The starting design is an 85-residue minibinder against a DUF721 domain-containing protein from Saprospira.

Target: MKSLEDLHNSLPYRKSNDDNFGNVLGKMLQVYGLSDKMREFQIRNYWEQQMGPMIAEHTQSIFVKRRKLFVRMRSAPLRQELLYGKAKLLELLNRHLGEEYLKDVVILA

Starting binder: SSEEDKRVFRRMFRVVMKFLRRAAKYASPEDREKILNALREIAEIYDEFQKTGDESAFQRLMKVVKKLGKKLSPDMIKIMLALAQ

Co-folded model of the target and the binder:
Amino acid sequence: MKSLEDLHNSLPYRKSNDDNFGNVLGKMLQVYGLSDKMREFQIRNYWEQQMGPMIAEHTQSIFVKRRKLFVRMRSAPLRQELLYGKAKLLELLNRHLGEEYLKDVVILA
Amino acid sequence: SSEEDKRVFRRMFRVVMKFLRRAAKYASPEDREKILNALREIAEIYDEFQKTGDESAFQRLMKVVKKLGKKLSPDMIKIMLALAQ
């Protein structure tokens, strides 16, 4: 299982020159109200692959609304772990998205 | 839900294809060829998605879009930014 610290150290190059057209697409999709859904799909894939099986298995749902990521988890200890690493998690997710899209991460029971 | 996600995927595909068709009208011959090739790939992915419902279609769409963006001229990117508002 990868920790948030390990993920931070392993992702040095993800938002470089191929994000130009992705940003065009993101702006275009925002006109149709699809911007949050696009980010939600991108984060869902990242979550399943990078957060490890413990966190992925205990995540009931994730969604994006108004540039906030909402994560619903059954496990109180895991919720506390995510809360403790919230700032780093936000940084990693925005790096994956290629822009400072998310304003906050909200952990729900 | 999964059904809502599939409706959103269909809408994303249609919006992206419409945008690219519009952009192609303003492209140089070289950029136009690249856009039309990407449209063909996207249409194939969309057709498969409609038959199978496989949500990996989103990742495949994003790979085509990323590849296209690397090939387009800076002038074409500027035009597309203007079209995207």
């Amino acid at each position: 299982m990868k920790s948030l610290e390990d993920l931070h150290n392993s992702l040095p190059y993800r938002k470089s020159n191929d994000d130009n057209f992705g940003n065009v697409l993101g702006k275009m999709l925002q006109v149709y109200g699809l911007s949050d859904k696009m980010r939600e799909f991108q984060i869902r894939n990242y979550w399943e692959q990078q957060m490890g099986p413990m966190i992925a298995e205990h995540t009931q749902s994730i969604f994006v609304k108004r540039r906030k990521l909402f994560v619903r988890m059954r496990s109180a200890p895991l919720r506390q772990e995510l809360l403790y690493g919230k700032a780093k998690l936000l940084e990693l997710l925005n790096r994956h998205l290629g822009e400072e899209y998310l304003k906050d991460v909200v952990i729900l029971a | 839900s999964s059904e809502e996600d599939k409706r959103v995927f269909r809408r994303m595909f249609r919006v992206v294809m419409k945008f690219l068709r519009r952009a192609a009208k303003y492209a140089s011959p070289e950029d136009r060829e690249k856009i039309l090739n990407a449209l063909r790939e996207i249409a194939e992915i969309y057709d498969e998605f409609q038959k199978t419902g496989d949500e990996s279609a989103f990742q495949r769409l994003m790979k085509v879009v990323k590849k296209l963006g690397k090939k387009l001229s800076p002038d074409m990117i500027k035009i597309m930014l203007a079209l995207a508002q």

The binder's first helix lies along target M28, Y32, L34, K37 and F41, with binder D5 forming salt bridges to target K37 and R44. The third helix spans the surface from target N45 to D18, and the fourth covers target F21, V24 and M28.

All structures and outcomes here come from computation, not from laboratory measurement. Each round alters the working design, the best binder so far, and changes carry forward only where stated. Position numbers refer to the binder.

## Round 1

V to D at position 8 replaces a side chain resting on target K37 and F41, and A to G at position 43 lies away from the interface. The predicted effect is a wash. D8 gains a salt bridge to target K37 but loses F41, possibly an even trade.

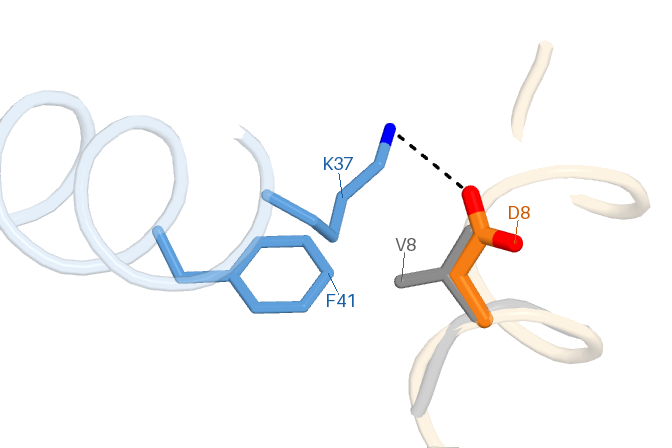
V to D at position 8 beside target K37 and F41, with the old binder overlaid on the new pose (old side chain gray, new orange, target blue). Throughout, dashed lines are the polar contacts of just the one model drawn; the description keeps to bonds found in a majority of the models.

## Round 2

The changes are F to V at position 19, K to Y at 66 and G to V at 69. The old residues respectively contact target V24 and M28, touch D18 and graze F21. This binder is predicted to grip worse. Y66 trades target D18 for F21, and the smaller V19 misses target V24, perhaps leaving a hydrophobic gap.

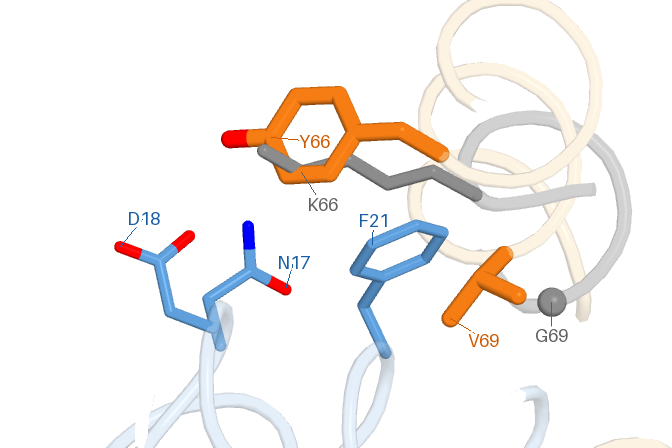
K to Y at position 66 and G to V at 69, with target N17, D18 and F21.

## Round 3

E to Y at position 4, F to Y at 9 and L to M at 81 replace residues that brush target K37, press on F41 and touch V24, respectively. Relative to the working design, the variant is expected to bind worse. Each keeps its partner, although binder Q59 loses a hydrogen bond to target N45. The contacts offer no clear cause.

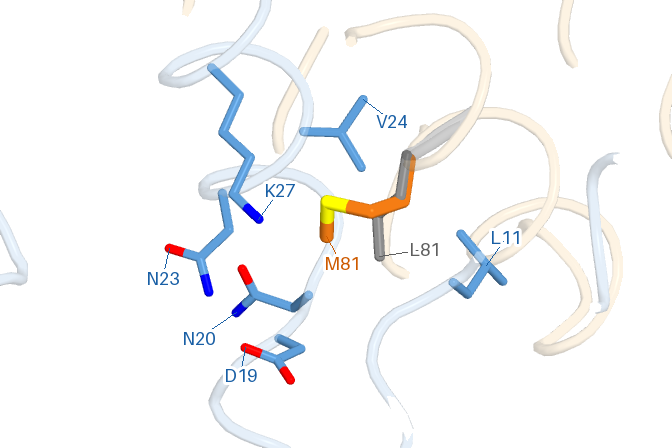
L to M at position 81 near target N20, V24 and K27, with the old binder overlaid.

## Round 4

M to I at position 12 alters a residue touching target L34, K37, M38 and F41. With it come V to L at 65, against target F21, and L to A at 81, against V24. The prediction is an improvement, and all three carry forward. I12 keeps target L34 and F41, while A81 only skims V24. The longer L65 adds target L25, plausibly filling the hydrophobic interface better, though no single change can be credited.

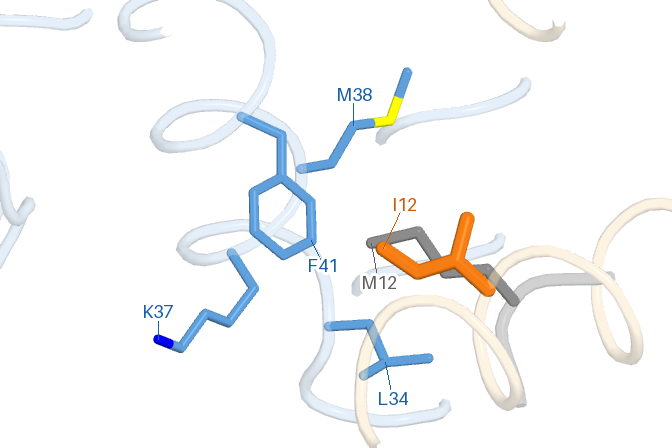
M to I at position 12, with target L34, K37, M38 and F41.

## Round 5

The changes are I to A at position 12, F to M at 19 and K to E at 70. The first residue contacts target L34 and F41, the second V24, L25 and M28, and the third D18. The modelled grip is far worse, and the binder cannot be placed reliably. Shrinking two hydrophobic side chains and putting an acid near target D18 could each contribute.

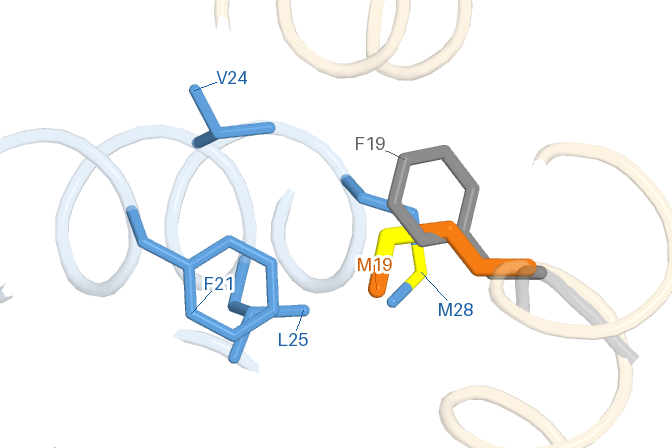
F to M at position 19, overlaid on the earlier pose, with target V24, L25 and M28.

## Round 6

V to D at position 8 returns, now with F to L at 9. Both old residues touch target F41, and V8 also meets K37. The variant is predicted to bind better, and both changes are kept. D8 forms its salt bridge to target K37, and L9 stays on F41. Leucine may fit better there, but round 1 used a different background and cannot separate the pair.

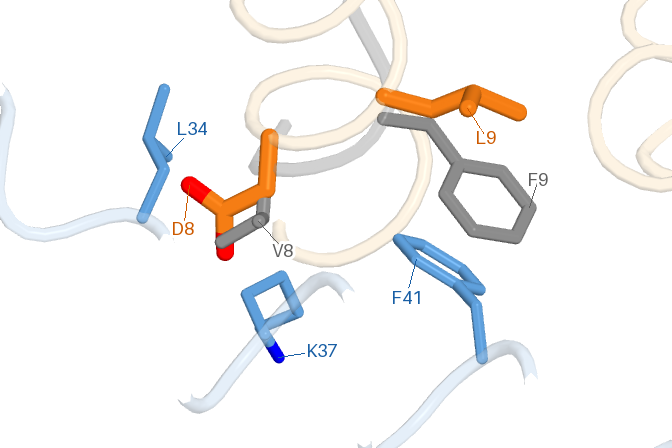
V to D at position 8 and F to L at 9, with target K37 and F41.

## Round 7

D to E at position 5 lengthens the partner of target K37 and R44. L to F at 9 and I to L at 12 alter residues on target F41, the latter also touching L34 and M38. The computed result is a large impairment. E5 keeps only its bridge to target R44, and L12 exchanges target L34 and M38 for L29. Shape appears to matter even when the chemistry is conserved.

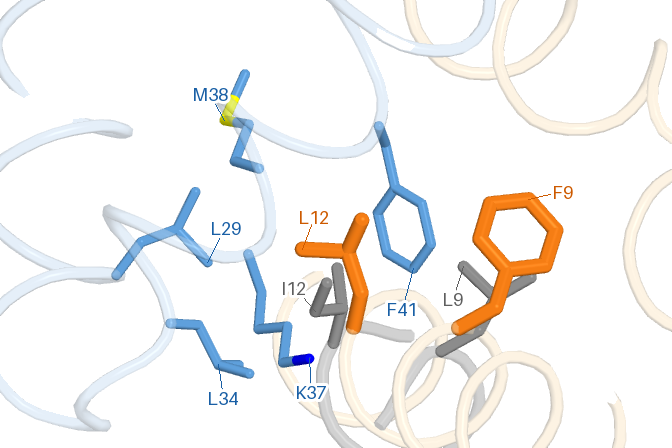
I to L at position 12 and L to F at 9, with target L29, L34, M38 and F41.

## Round 8

I to V at position 12 and F to L at 58 shrink two residues that share target M38 and F41 and reach L34 and Q42, respectively. The predicted grip is far worse. Both now touch only target F41, so the patch is probably underfilled.

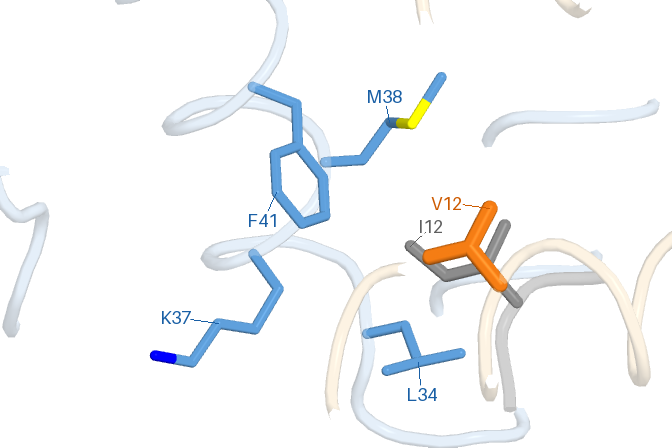
I to V at position 12, with target L34, M38 and F41.

## Round 9

The changes are D to I at position 8, R to K at 11 and G to S at 69. D8 pairs with target K37, R11 hydrogen-bonds to the target Y32 backbone, and G69 skims target N17, D18 and F21. Binding is expected to be worse. S69 gains hydrogen bonds to target N17 and D18, but the bonds from positions 8 and 11 disappear, as does binder K66's bridge to target D18. These losses may outweigh the gain.

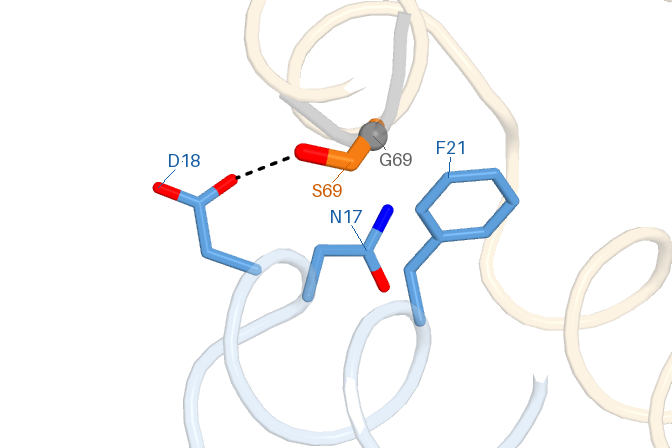
G to S at position 69, with target N17, D18 and F21.

## Round 10

V to E at position 15 puts charge where valine meets target M28, L29 and Y32, while K to R at 78 lies off the interface. The prediction is a wash. E15 retains only target Y32, suggesting that the other two contacts are dispensable.

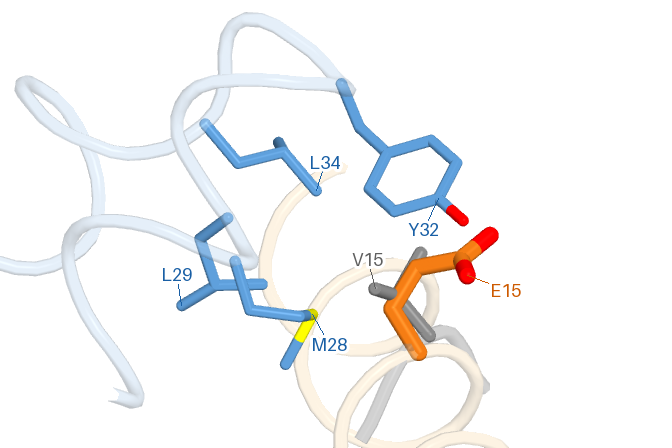
V to E at position 15, with target M28, L29 and Y32.

## Round 11

V to P at position 15, at the same site, comes with S to T at 2, outside the interface, and K to A at 18, which grazes target Y32. This binder is modelled to grip worse. P15 keeps only target Y32, as E15 does, so proline's tendency to distort a helix is a likelier cause than that loss of contact.

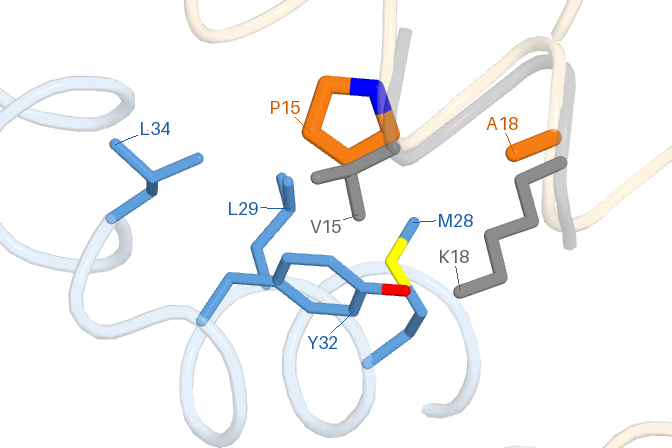
V to P at position 15 and K to A at 18, with target M28, L29 and Y32.

## Round 12

The changes are D to S at position 8, which bridges to target K37, L to Y at 65, on target F21 and L25, and M to I at 80, also on F21. Predicted binding is about the same. Y65 keeps both partners and hydrogen-bonds to the target F21 backbone, and I80 adds target V24. These gains may offset the lost salt bridges from binder positions 8 and 66.

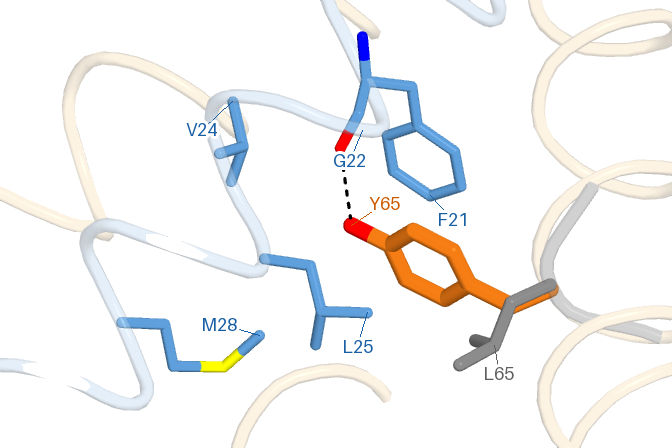
L to Y at position 65, with target F21, V24 and L25.

## Round 13

L to I at position 9, F to R at 58 and Q to H at 59 affect contacts with target F41, with M38, F41 and Q42, and with N45, respectively. A large impairment is predicted. R58 and H59 make polar bonds to target N45 and E48, but R58 leaves M38 and approaches the positive R44. The new bonds seem a poor substitute for aromatic packing.

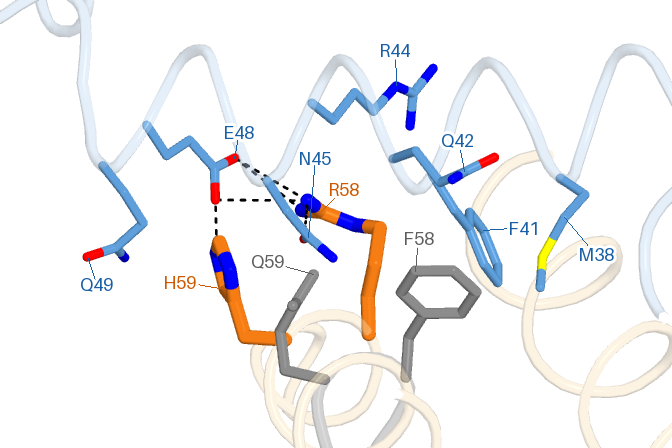
F to R at position 58 and Q to H at 59, with target F41, R44, N45 and E48.

## Round 14

V to I at position 15 enlarges the residue on target M28, L29 and Y32, and K to R at 18 alters one just brushing Y32. The computed grip is about the same. I15 keeps all three partners, and R18 adds a hydrogen bond to target Y32, perhaps too exposed to water to matter.

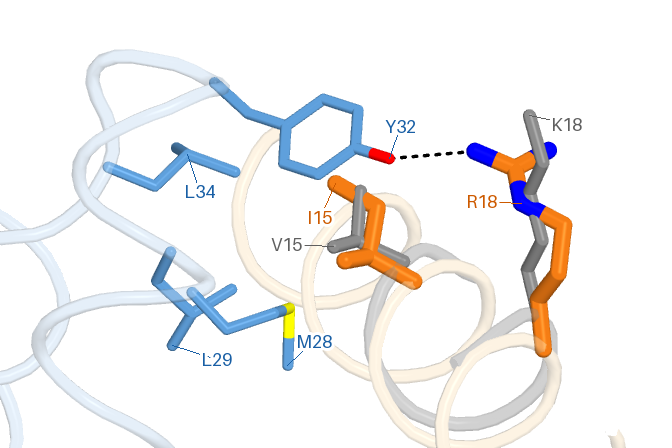
V to I at position 15 and K to R at 18, with target M28, L29 and Y32.

## Round 15

F to Y at position 58 adds a hydroxyl to the ring on target M38, F41 and Q42, and Q to M at 85 replaces a residue skimming target V31. The variant is expected to bind worse. M85 makes no lasting contact, and Y58 keeps only target F41, possibly because its hydroxyl suits this largely hydrophobic site poorly.

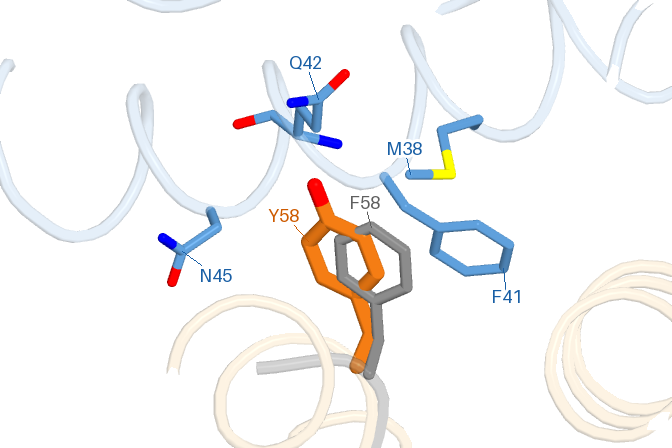
F to Y at position 58, with target M38, F41 and Q42.

## Round 16

F to Y at position 58 recurs with K to Y at 66, the partner of target D18, and L to I at 72, which lies on target F21 and bonds through its backbone to N17. The prediction is an impairment. Y58 keeps target F41 and Q42 but again misses M38. The bonds to target D18 and N17 also vanish, so the cost may be shared.

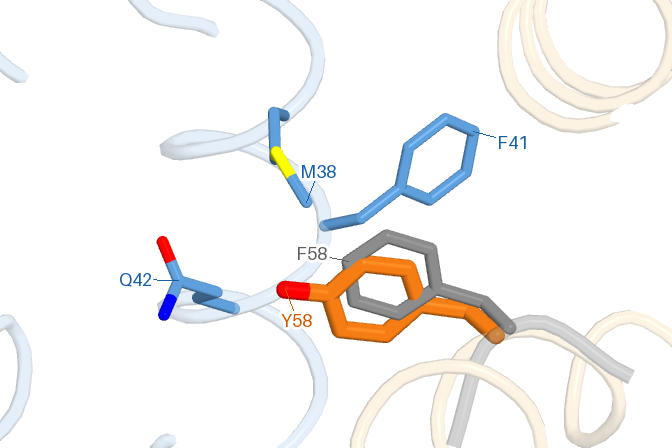
F to Y at position 58, with target M38, F41 and Q42.

## Round 17

V to F at position 16 and G to H at 69 enlarge residues that graze target M28 and the N17, D18 and F21 cluster, respectively. The modelled grip is worse. F16 reaches target L25, M28, L29 and M38, and H69 meets target N17 and F21. Binder I12, F19 and L68 each lose a contact, however, suggesting that the added bulk displaces existing packing.

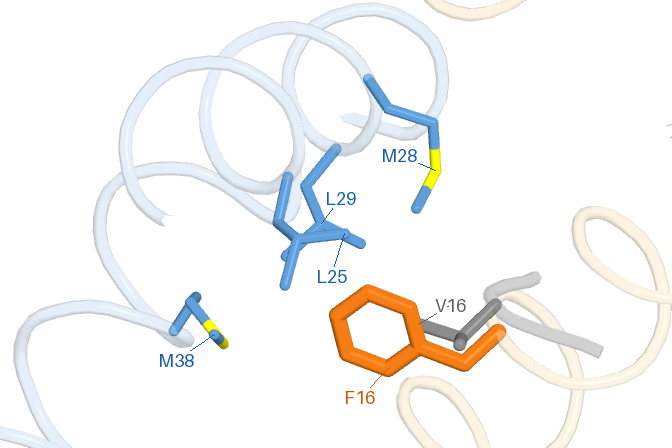
V to F at position 16, with target L25, M28, L29 and M38.

## Round 18

E to L at position 55 and L to F at 61 alter residues with no stable target contact, while M to Q at 62 replaces one on target M38. The variant is predicted to bind better, and all three are kept. L55 grazes target F41, Q62 skims target Q42 and N45, F61 stays off the interface, and binder I12 gains target K37. Such modest shifts leave the gain largely unexplained.

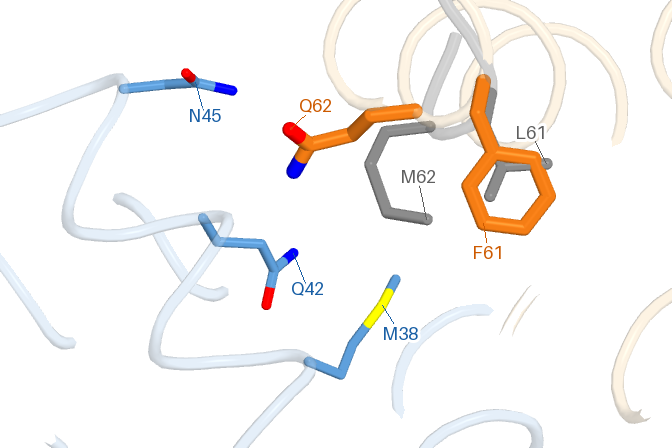
M to Q at position 62 and L to F at 61, with target M38, Q42 and N45.

## Round 19

The changes are V to G at position 16, L to F at 72 and S to I at 73. V16 skims target M28 and L29, L72 holds target N17 and F21, and S73 brushes N17. The computed result is a large impairment. The binder shifts, I73 meets target D19, and backbone bonds from positions 69 and 72 to target N17 are lost. Glycine may loosen the helix while the bulkier loop residues disturb the fit.

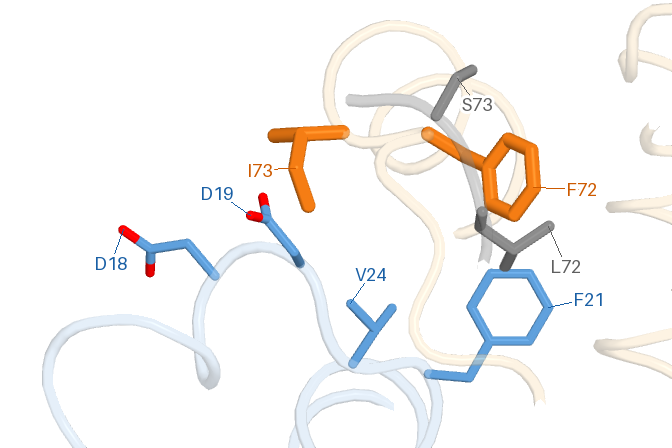
S to I at position 73 and L to F at 72 near target D19 and F21, with the old binder overlaid.

## What the target favors

The best design combines the changes from rounds 4, 6 and 18. It is predicted to bind far better than the start, with a confidently modelled interface.

Final binder: SSEEDKRDLRRIFRVVMKFLRRAAKYASPEDREKILNALREIAEIYDEFQKTGDLSAFQRFQKVLKKLGKKLSPDMIKIMAALAQ

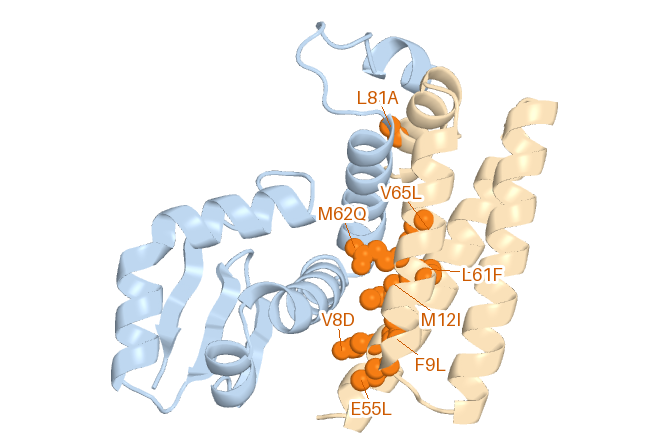
The final complex, with the target pale blue, the binder pale orange and side chains that differ from the start as orange spheres.

The predictions favor closely fitted hydrophobic side chains on two patches. Binder L9, I12 and F58 cover the patch formed by target L34, M38 and F41. Binder F19, L65, L68, L72, I77 and M80 cover the one formed by target F21, V24, L25 and M28. Isoleucine at 12 and phenylalanine at 19 and 58 look most worth preserving, although their replacements always come with other changes.

Around these patches, the predictions favor aspartate at 5 facing target K37 and R44, arginine at 11 on the target Y32 backbone, and lysine at 66 beside target D18. Aspartate at 8 suits target K37 but appears replaceable, and position 15 tolerates glutamate or isoleucine. Glycine at 69 and leucine at 72 keep the binder's backbone close to target N17.

The predictions disfavor smaller side chains at 12 and 19, polar groups at 58, proline or glycine in the middle of the first helix, and extra bulk at 16, 69 or in the loop at 72 and 73. New contacts appear to be worth little when they disturb the existing fit.